# A nanobody against the curli assembly protein CsgC

The target, CsgC from Hyphomicrobiales: MRHAAALLVGLAAACGAGDAVAQDGGAVATPSIAIVPTEAGVQITASAVGLGVAEIEGSVEIDRTGGSGTVTTRQNRTLKLSAGQSQDIARTALSLAKGDRISIRVVLRQGGRVVGKAEVSSGEP

The starting binder, a nanobody (VHH) of 125 residues: DVQLVESGGGSVQAGGSLRLSCAASGKTSSISAMGWFRQAPGKEREGVAAGLRGFGMLYYADSVKGRFTVSLDNAENTVYLQMNSLKPEDTALYYCAAARTLRVPVLRPSNWDYWGQGTQVTVSS

Modelled complex:
């Protein structure tokens, strides 16, 4: 029974951190984060959706803190996208226990310039 | 295949409180996230607060942070919205929503699969 009641985390993340604000840069691609609960925690899929034909670098950083330690994962992938096409940057399963916090950051770059960002976290502000 | 029923709307003076409830029925095992949206006359529907089932990943619009609290009861397939320190600008039709997958931006209406009929909240000065 790993379905925890809404009591696992009492407060939303800080301003802007709890909402994905994908924004800056040109209209090249949109980052996407999808989260599904599992019995042991969550499955996270970070992806990019092309707004036209583009080659971008997608970077994903996921932090879990709590329990007896911290887990950080980082993954980069170069993606060739067409309009409306979604491709994954990373798919990660994480275990979560009561009191754990998770933070997910996605950055899309083209030629070194940031063209998209998304961030979400479960912790207190 | 998922039905959402809101309750708890009504009229209140500025500074007052209301608590909204929304119960899900049907194929509720497919729902990963529940949340609240609102629409004032002449405005687009906007996200208010939402969370992932099973774990307390909670998200709030900036305009309600510190005043509203969302909570989820997984055993009862119910999401609540406690609204304190209500202001006239909180007047709106409030909709419960559910999604098969929590997607970022969390408070974007197009990321949500199922919707209730709405319950009216009116805050008078």
């Amino acid at each position: 029974m790993r379905h925890a009641a809404a009591l696992l985390v009492g407060l939303a993340a800080a301003c802007g951190a709890g909402d994905a604000v994908a924004q800056d840069g040109g209209a090249v691609a949109t980052p996407s984060i999808a989260i599904v609960p599992t019995e042991a925690g969550v499955q996270i899929t970070a992806s990019a959706v092309g707004l036209g034909v583009a080659e971008i670098e997608g970077s994903v950083e996921i932090d879990r803190t709590g329990g007896s330690g911290t887990v950080t994962t980082r993954q980069n992938r170069t993606l060739k996208l067409s309009a409306g096409q979604s491709q994954d940057i990373a798919r990660t399963a994480l275990s979560l226990a009561k009191g754990d916090r998770i933070s997910i950051r996605v950055v899309l770059r083209q030629g070194g310039r940031v063209v998209g960002k998304a961030e979400v976290s479960s912790g207190e502000p | 295949d998922v039905q959402l029923v809101e309750s708890g709307g009504g009229s209140v003076q500025a500074g007052g409180s209301l608590r909204l409830s929304c119960a899900a029925s049907g194929k509720t095992s497919s729902i990963s996230a529940m949340g609240w949206f609102r629409q004032a006359p002449g405005k687009e529907r906007e996200g208010v607060a939402a969370g992932l089932r099973g774990f307390g990943m909670l998200y709030y619009a900036d305009s309600v942070k510190g005043r509203f609290t969302v909570s989820l009861d997984n055993a009862e397939n119910t999401v609540y919205l406690q609204m304190n320190s209500l202001k006239p600008e909180d007047t709106a039709l409030y909709y419960c929503a559910a999604a098969r997958t929590l997607r970022v931006p969390v408070l974007r209406p197009s990321n949500w699969d199922y919707w209730g009929q709405g319950t009216q909240v009116t805050v008078s000065s």

The site consists mainly of two target strands, one running through Ile33, Ala34 and Ile35 to Pro37, the other carrying Val120 and Ser122. The binder's CDR3 pairs with the first through backbone hydrogen bonds, CDR2 reaches across both, and CDR1 touches Pro37. Numbering is sequential along each chain and follows no antibody scheme.

All structures and effects here are computed rather than measured, by comparing predicted interfaces. Each mutant is made from the best design so far and judged against it.

## CDR3 and the strand around Ile35

The first replacement is P105K, at a binder proline with no steady target contact. If we introduce it, we see tighter predicted binding. The pose shifts, and Lys105 forms a salt bridge with the target's Asp19. The charge pair may explain the gain, although removing proline also frees the backbone. This mutant becomes the best design so far.

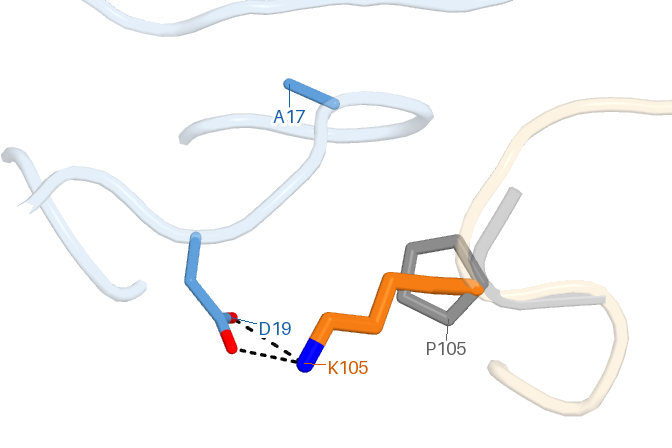
P105K near target Ala17 and Asp19, with the old binder laid onto the new pose, the old side chain gray, the new one orange and target residues blue. Throughout, dashed lines are the polar contacts of just the one model drawn; the discussion ignores those that don't recur across predictions.

Consider L102I. The binder's Leu102 lies against the target's Ile35 and shares a backbone hydrogen bond with it. The replacement badly hurts predicted binding, and no reliable pose emerges. Isoleucine is as large as leucine but branches next to the backbone, which may crowd the paired strands. Leucine stays.

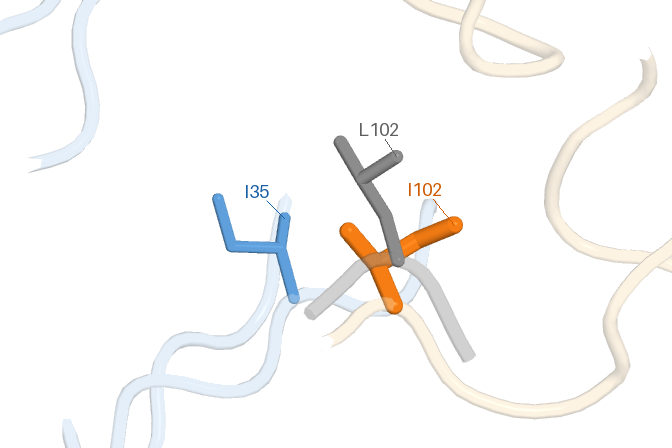
L102I beside target Ile35, with the mutant laid onto the earlier pose.

The binder is next altered by V104A, where valine touches the target's Ser32, Ile33 and Val120 and bonds to Ile33 backbone to backbone. Its modelled grip stays about as it was. Ala104 keeps only the bond and packing with Ile33, suggesting that valine's extra methyl groups add little. Elsewhere, binder Phe55 gains contact with Ala40, and binder Tyr59 loses a hydrogen bond to the Ser121 backbone. Valine is retained.

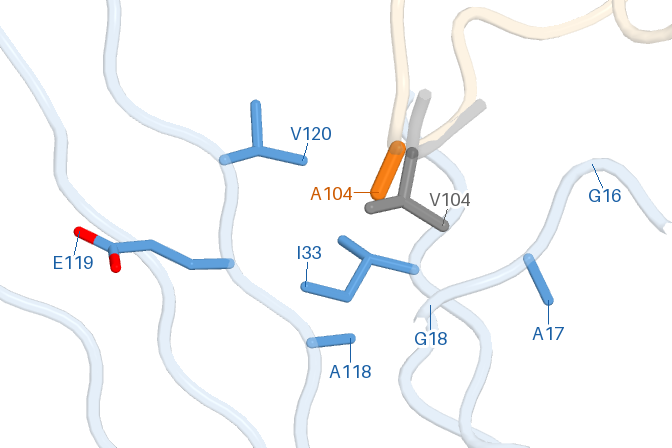
V104A among target residues including Ile33, Ala118 and Val120.

## CDR2 between Leu96 and Ser122

G56Y/N111K changes two binder residues that only graze the target, Gly56 at Gly123 and Asn111 at Gly16. The predicted outcome is a large loss. Tyr56 reaches the target's Leu96, Ala97 and Lys98, while Lys111 finds no steady partner. Binder Met57 gains contact with Ile35, but Phe55 leaves Leu96. Tyrosine may displace its neighbor or strain a turn that needs glycine, though neither replacement is tested alone. Both are dropped.

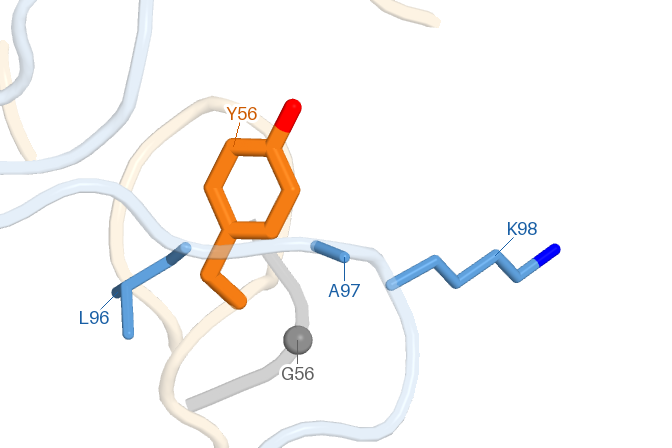
G56Y beside target Leu96, Ala97 and Lys98.

F55H replaces a binder ring that rests on the target's Leu96. Under this replacement, predicted binding is better. His55 still touches Leu96, adds Ala40 and Gly41, and hydrogen-bonds to the backbone of Thr38 and Gly41. Binder Met57 also reaches Leu96 and Val104 reaches Ala118, while Tyr59 loses its bond to Ser121. A ring with polar nitrogens plausibly suits the exposed backbone of this target loop better than a purely hydrocarbon one. His55 is carried forward.

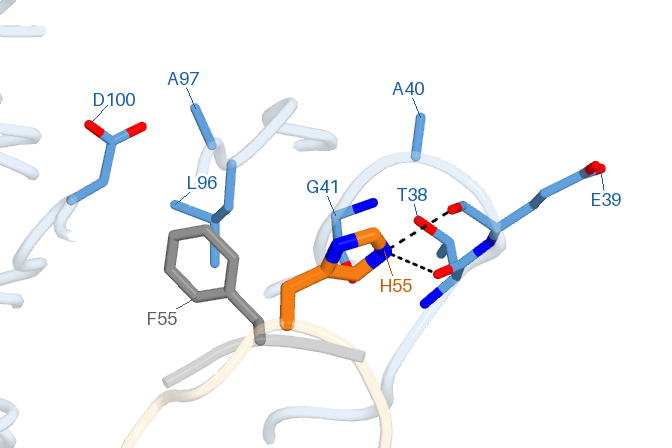
F55H with target Thr38 to Gly41 and Leu96.

H55G/M57L removes that histidine from the target loop and changes the binder's Met57, which touches the target's Leu96, Ile102 and Ser122. What this mutant does to predicted binding is reduce it sharply. Gly55 has no steady contact, and binder Tyr60 loses touch with Glu124. Leu57 keeps methionine's partners and adds Ile35, so the missing histidine is the likelier cause. The pair is discarded.

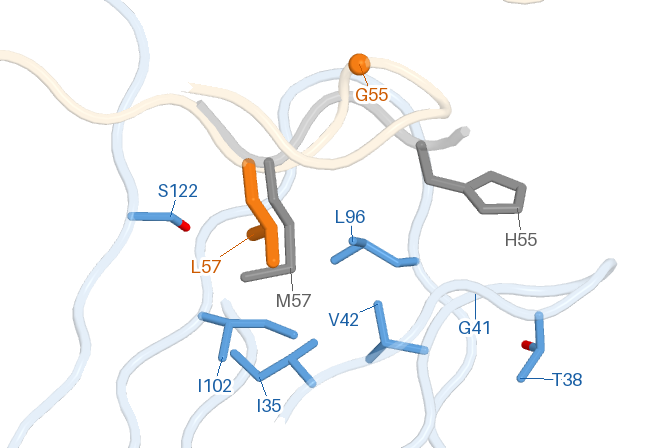
H55G/M57L with target Ile35, Thr38, Gly41, Leu96, Ile102 and Ser122.

M57L alone changes only the side chain lying on the target's Leu96, Ile102 and Ser122. If we introduce it, modelled binding holds steady. Leucine covers the same residues, so this patch appears to accept either hydrophobic side chain. The result also points to H55G as the source of the preceding loss. Met57 remains.

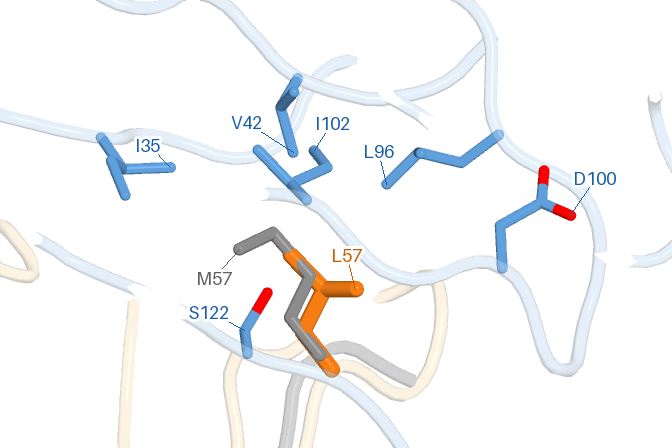
M57L against target Leu96, Ile102 and Ser122.

Take Y59S, at a binder tyrosine that lies along the target's Val120, Ser121 and Ser122. It greatly harms predicted binding, leaving no dependable pose. Serine keeps a hydroxyl but is probably far too small to cover the strand as the ring does. Tyrosine is kept.

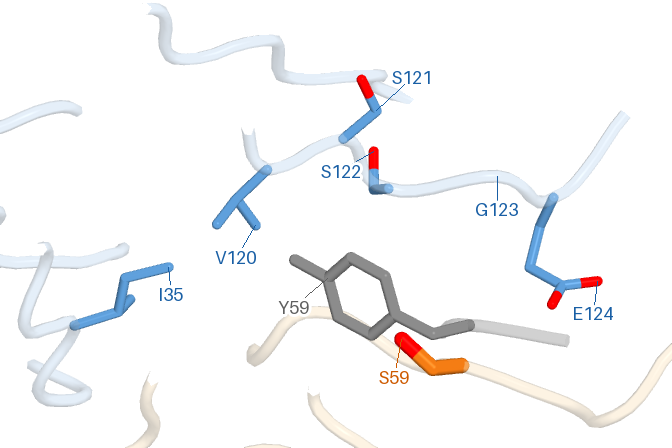
Y59S beside target Val120, Ser121 and Ser122.

## Around Gly16, Pro37 and Asp19

The binder is altered by R103G, removing an arginine that rests on the target's Gly16. Its predicted grip is greatly loosened, and the complex cannot be placed with confidence. That modest contact hardly explains the result. Glycine may make CDR3 too flexible just where it pairs with the target strand. Arg103 stays.

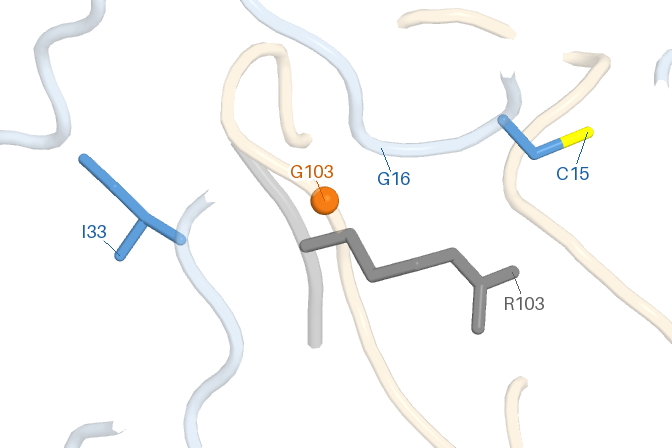
R103G near target Cys15, Gly16 and Ile33, with the mutant laid onto the earlier pose.

L52F enlarges a binder side chain seated on the target's Ile35 and Pro37. Against the best design so far, the computed outcome is a heavy loss. No trustworthy pose is found, perhaps because a rigid ring fits poorly in the space that leucine fills. The replacement is set aside.

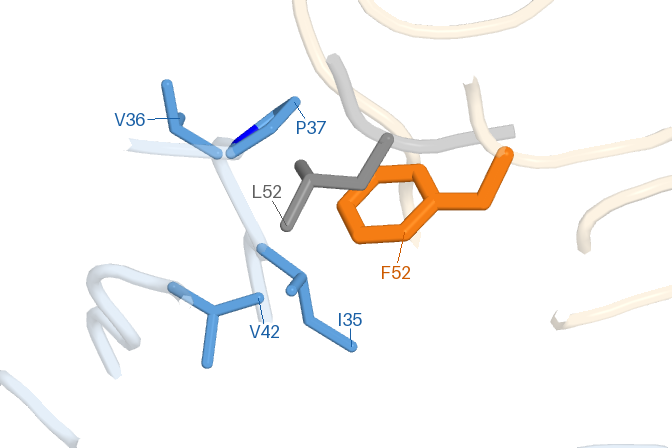
L52F with target Ile35, Val36, Pro37 and Val42.

K105S removes the binder lysine that forms the salt bridge with the target's Asp19. Under it, predicted binding is far worse, and the pose becomes uncertain. Serine frees the backbone as lysine does, so the earlier gain probably depends on lysine's charge or reach, beyond the mere removal of proline. Lys105 is retained.

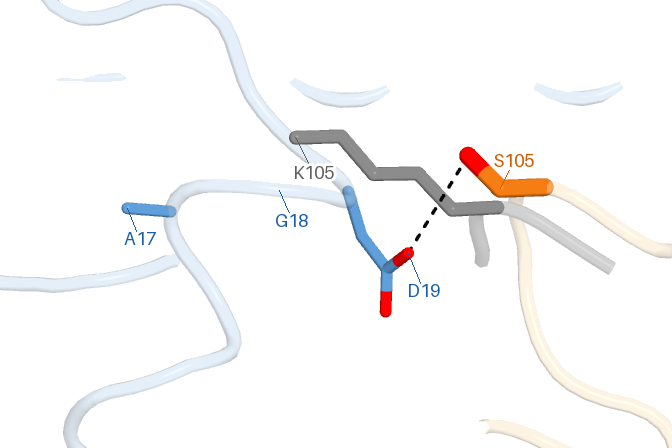
K105S near target Ala17, Gly18 and Asp19.

## The strand edge from Pro31 to Val36

T101I/V104Q changes two CDR3 residues. Thr101 sits on the target's Ala34 and Val36. Val104 now touches Ala17, Ile33, Ala118, Glu119 and Val120, and keeps its backbone bond to Ile33. What this mutant does to predicted binding is improve it.

Ile101 covers the same residues as threonine with a more hydrophobic surface. Gln104 hydrogen-bonds to the backbone of Pro31 and Ile33 and lies against Ser32, Ile33 and Ala118. Binder Arg103 leaves Gly16 and hydrogen-bonds to the target's Ser32. Better hydrophobic matching and added polar bonds could both contribute, and the credit cannot be divided. Both replacements enter the best design so far.

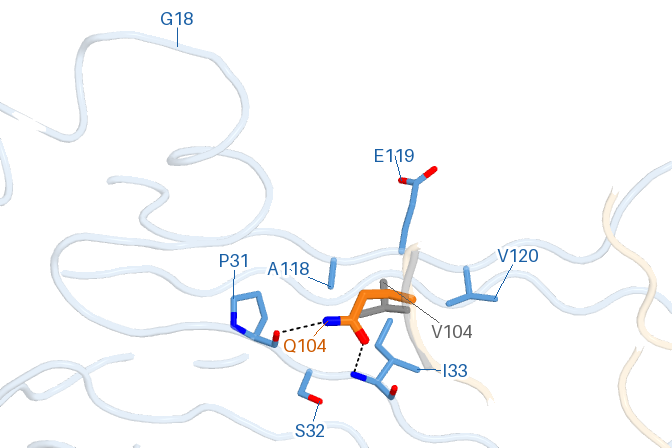
V104Q with target Pro31, Ser32, Ile33, Ala118 and Val120.

L102F returns to the binder leucine that packs against the target's Ile35 and bonds to its backbone. If we introduce it, we see looser predicted binding. Phe102 preserves both interactions, but neighboring Ile101 loses contact with Val36, as though the ring nudges the loop. With isoleucine also disfavored, the position seems to select for leucine's particular shape, and leucine stays.

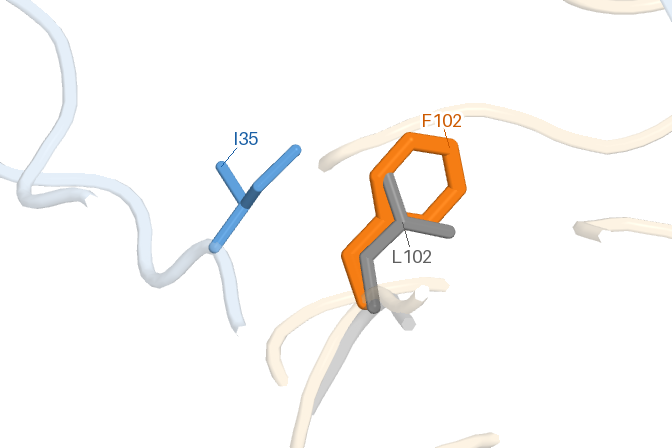
L102F beside target Ile35.

## Side chains along the two strands

Consider L58V, at a CDR2 residue whose backbone hydrogen-bonds to that of the target's Gly123. It leaves predicted binding about the same. Val58 makes the same bond, which needs no side-chain atoms and so is probably indifferent to the change. Leu58 is kept.

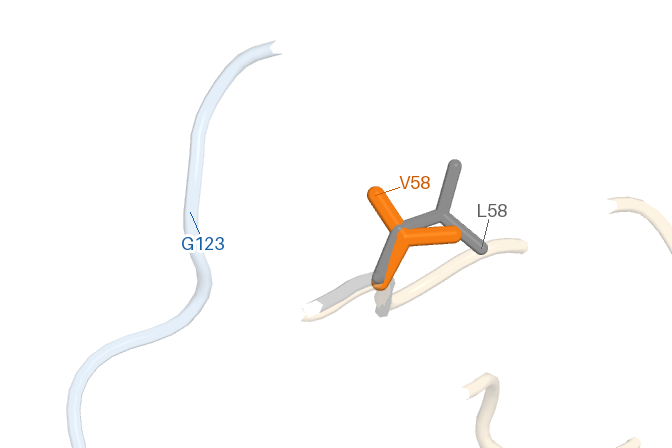
L58V beside target Gly123.

The binder is altered by I101V, shortening the side chain on the target's Ala34 and Val36. Its modelled grip is essentially unchanged. Valine reaches both residues, so isoleucine's extra carbon appears dispensable. The best design so far keeps Ile101.

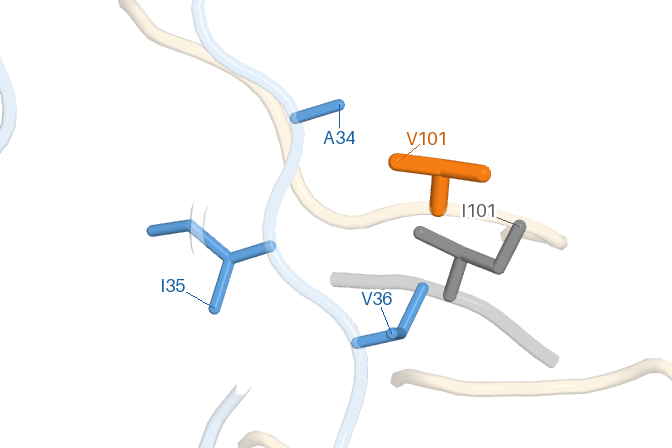
I101V with target Ala34, Ile35 and Val36.

Y59F removes the hydroxyl from the binder ring lying along the target's Val120, Ser121 and Ser122. The predicted outcome is a gain. Phe59 keeps these contacts, while binder Leu52 reaches Val42 and Met57 reaches Ile35. His55 gives up its bonds to Thr38 and Gly41 and its packing on Gly41, so those particular interactions are evidently not essential.

Together with Y59S, this suggests that the ring is what matters. The hydroxyl has already lost its bond to Ser121, and removing it may let CDR2 settle closer to the hydrophobic surface. Phe59 is carried forward.

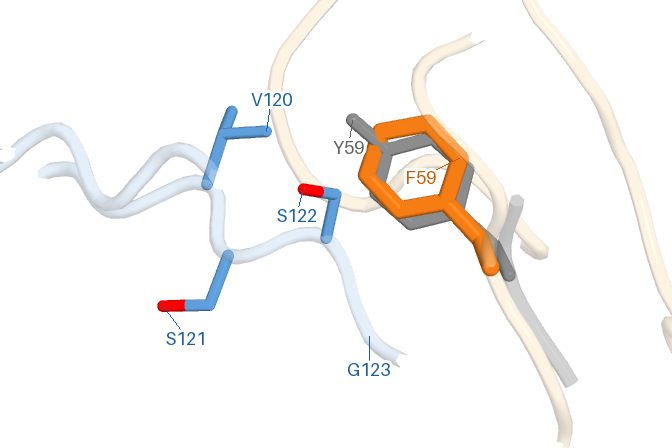
Y59F along target Val120 to Gly123.

L58I revisits the binder residue that pairs with the backbone of the target's Gly123. Under it, predicted binding is essentially unaffected. Ile58 preserves the hydrogen bond, again suggesting that the backbone does the work here. Leucine remains.

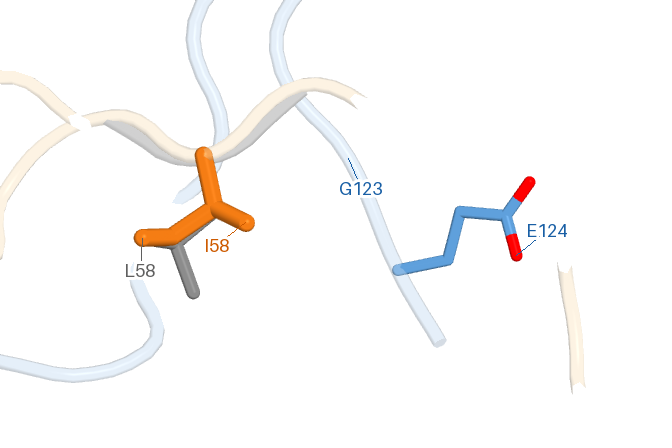
L58I beside target Gly123 and Glu124.

L52F is tried again, now that the binder's Leu52 touches the target's Val42 as well as Ile35 and Pro37. What the mutant does to predicted binding is reduce it, though less severely than before. This time a pose is obtained: Phe52 keeps leucine's partners and adds Val36, but binder Met57 loses Ile35. The ring probably gains surface at the expense of the fit around it. Leu52 is retained.

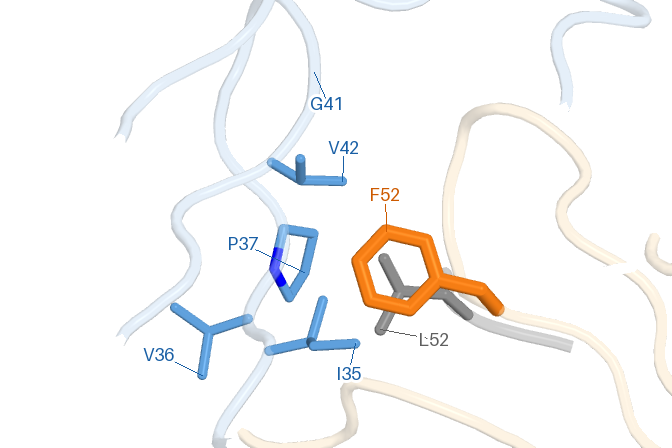
L52F with target Ile35, Val36, Pro37, Gly41 and Val42.

## What CsgC asks of a binder

The best design overall carries F55H/Y59F/T101I/V104Q/P105K. It has a confidently modelled interface and is predicted to bind far better than the starting nanobody.

Its sequence: DVQLVESGGGSVQAGGSLRLSCAASGKTSSISAMGWFRQAPGKEREGVAAGLRGHGMLFYADSVKGRFTVSLDNAENTVYLQMNSLKPEDTALYYCAAARILRQKVLRPSNWDYWGQGTQVTVSS

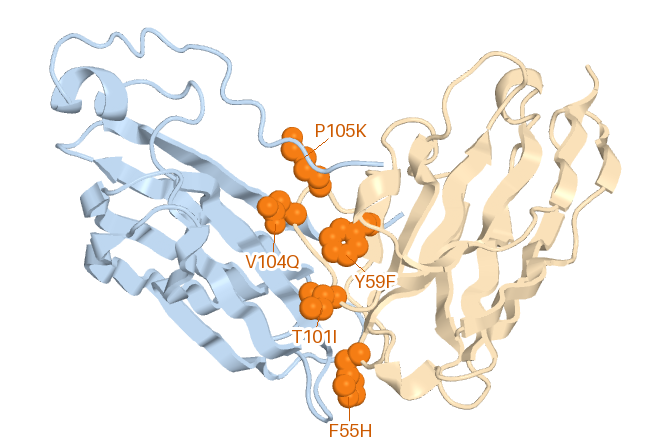
The final complex, with the target pale blue, the binder pale orange and side chains that differ from the start as orange spheres.

The predictions favor a binder that pairs its backbone with both target strands: positions 102 and 104 with Ile35 and Ile33, and position 58 with Gly123. Leucine, valine and isoleucine serve equally at 58.

Between these anchors they favor closely fitted hydrophobic side chains. In the binder, that means leucine at 52 and 102 around the target's Ile35, phenylalanine at 59 along Val120 to Ser122, methionine or leucine at 57, and isoleucine or valine at 101 over Ala34 and Val36.

At the margins they favor polar groups. Binder His55 ends up bonded to the Glu39 backbone, Arg103 to the target's Ser32, and Gln104, tested only together with Ile101, to the backbone of Pro31 and Ile33. Lysine is preferred at 105, although its salt bridge to Asp19 is not among the final design's contacts.

The predictions argue against phenylalanine at 52 or 102, isoleucine at 102, serine at 59 or 105, glycine at 103 and probably at 55, and the G56Y/N111K pair. On this surface, reaching more target residues does not by itself improve a design, and a fit that leaves neighboring side chains in place appears to matter more.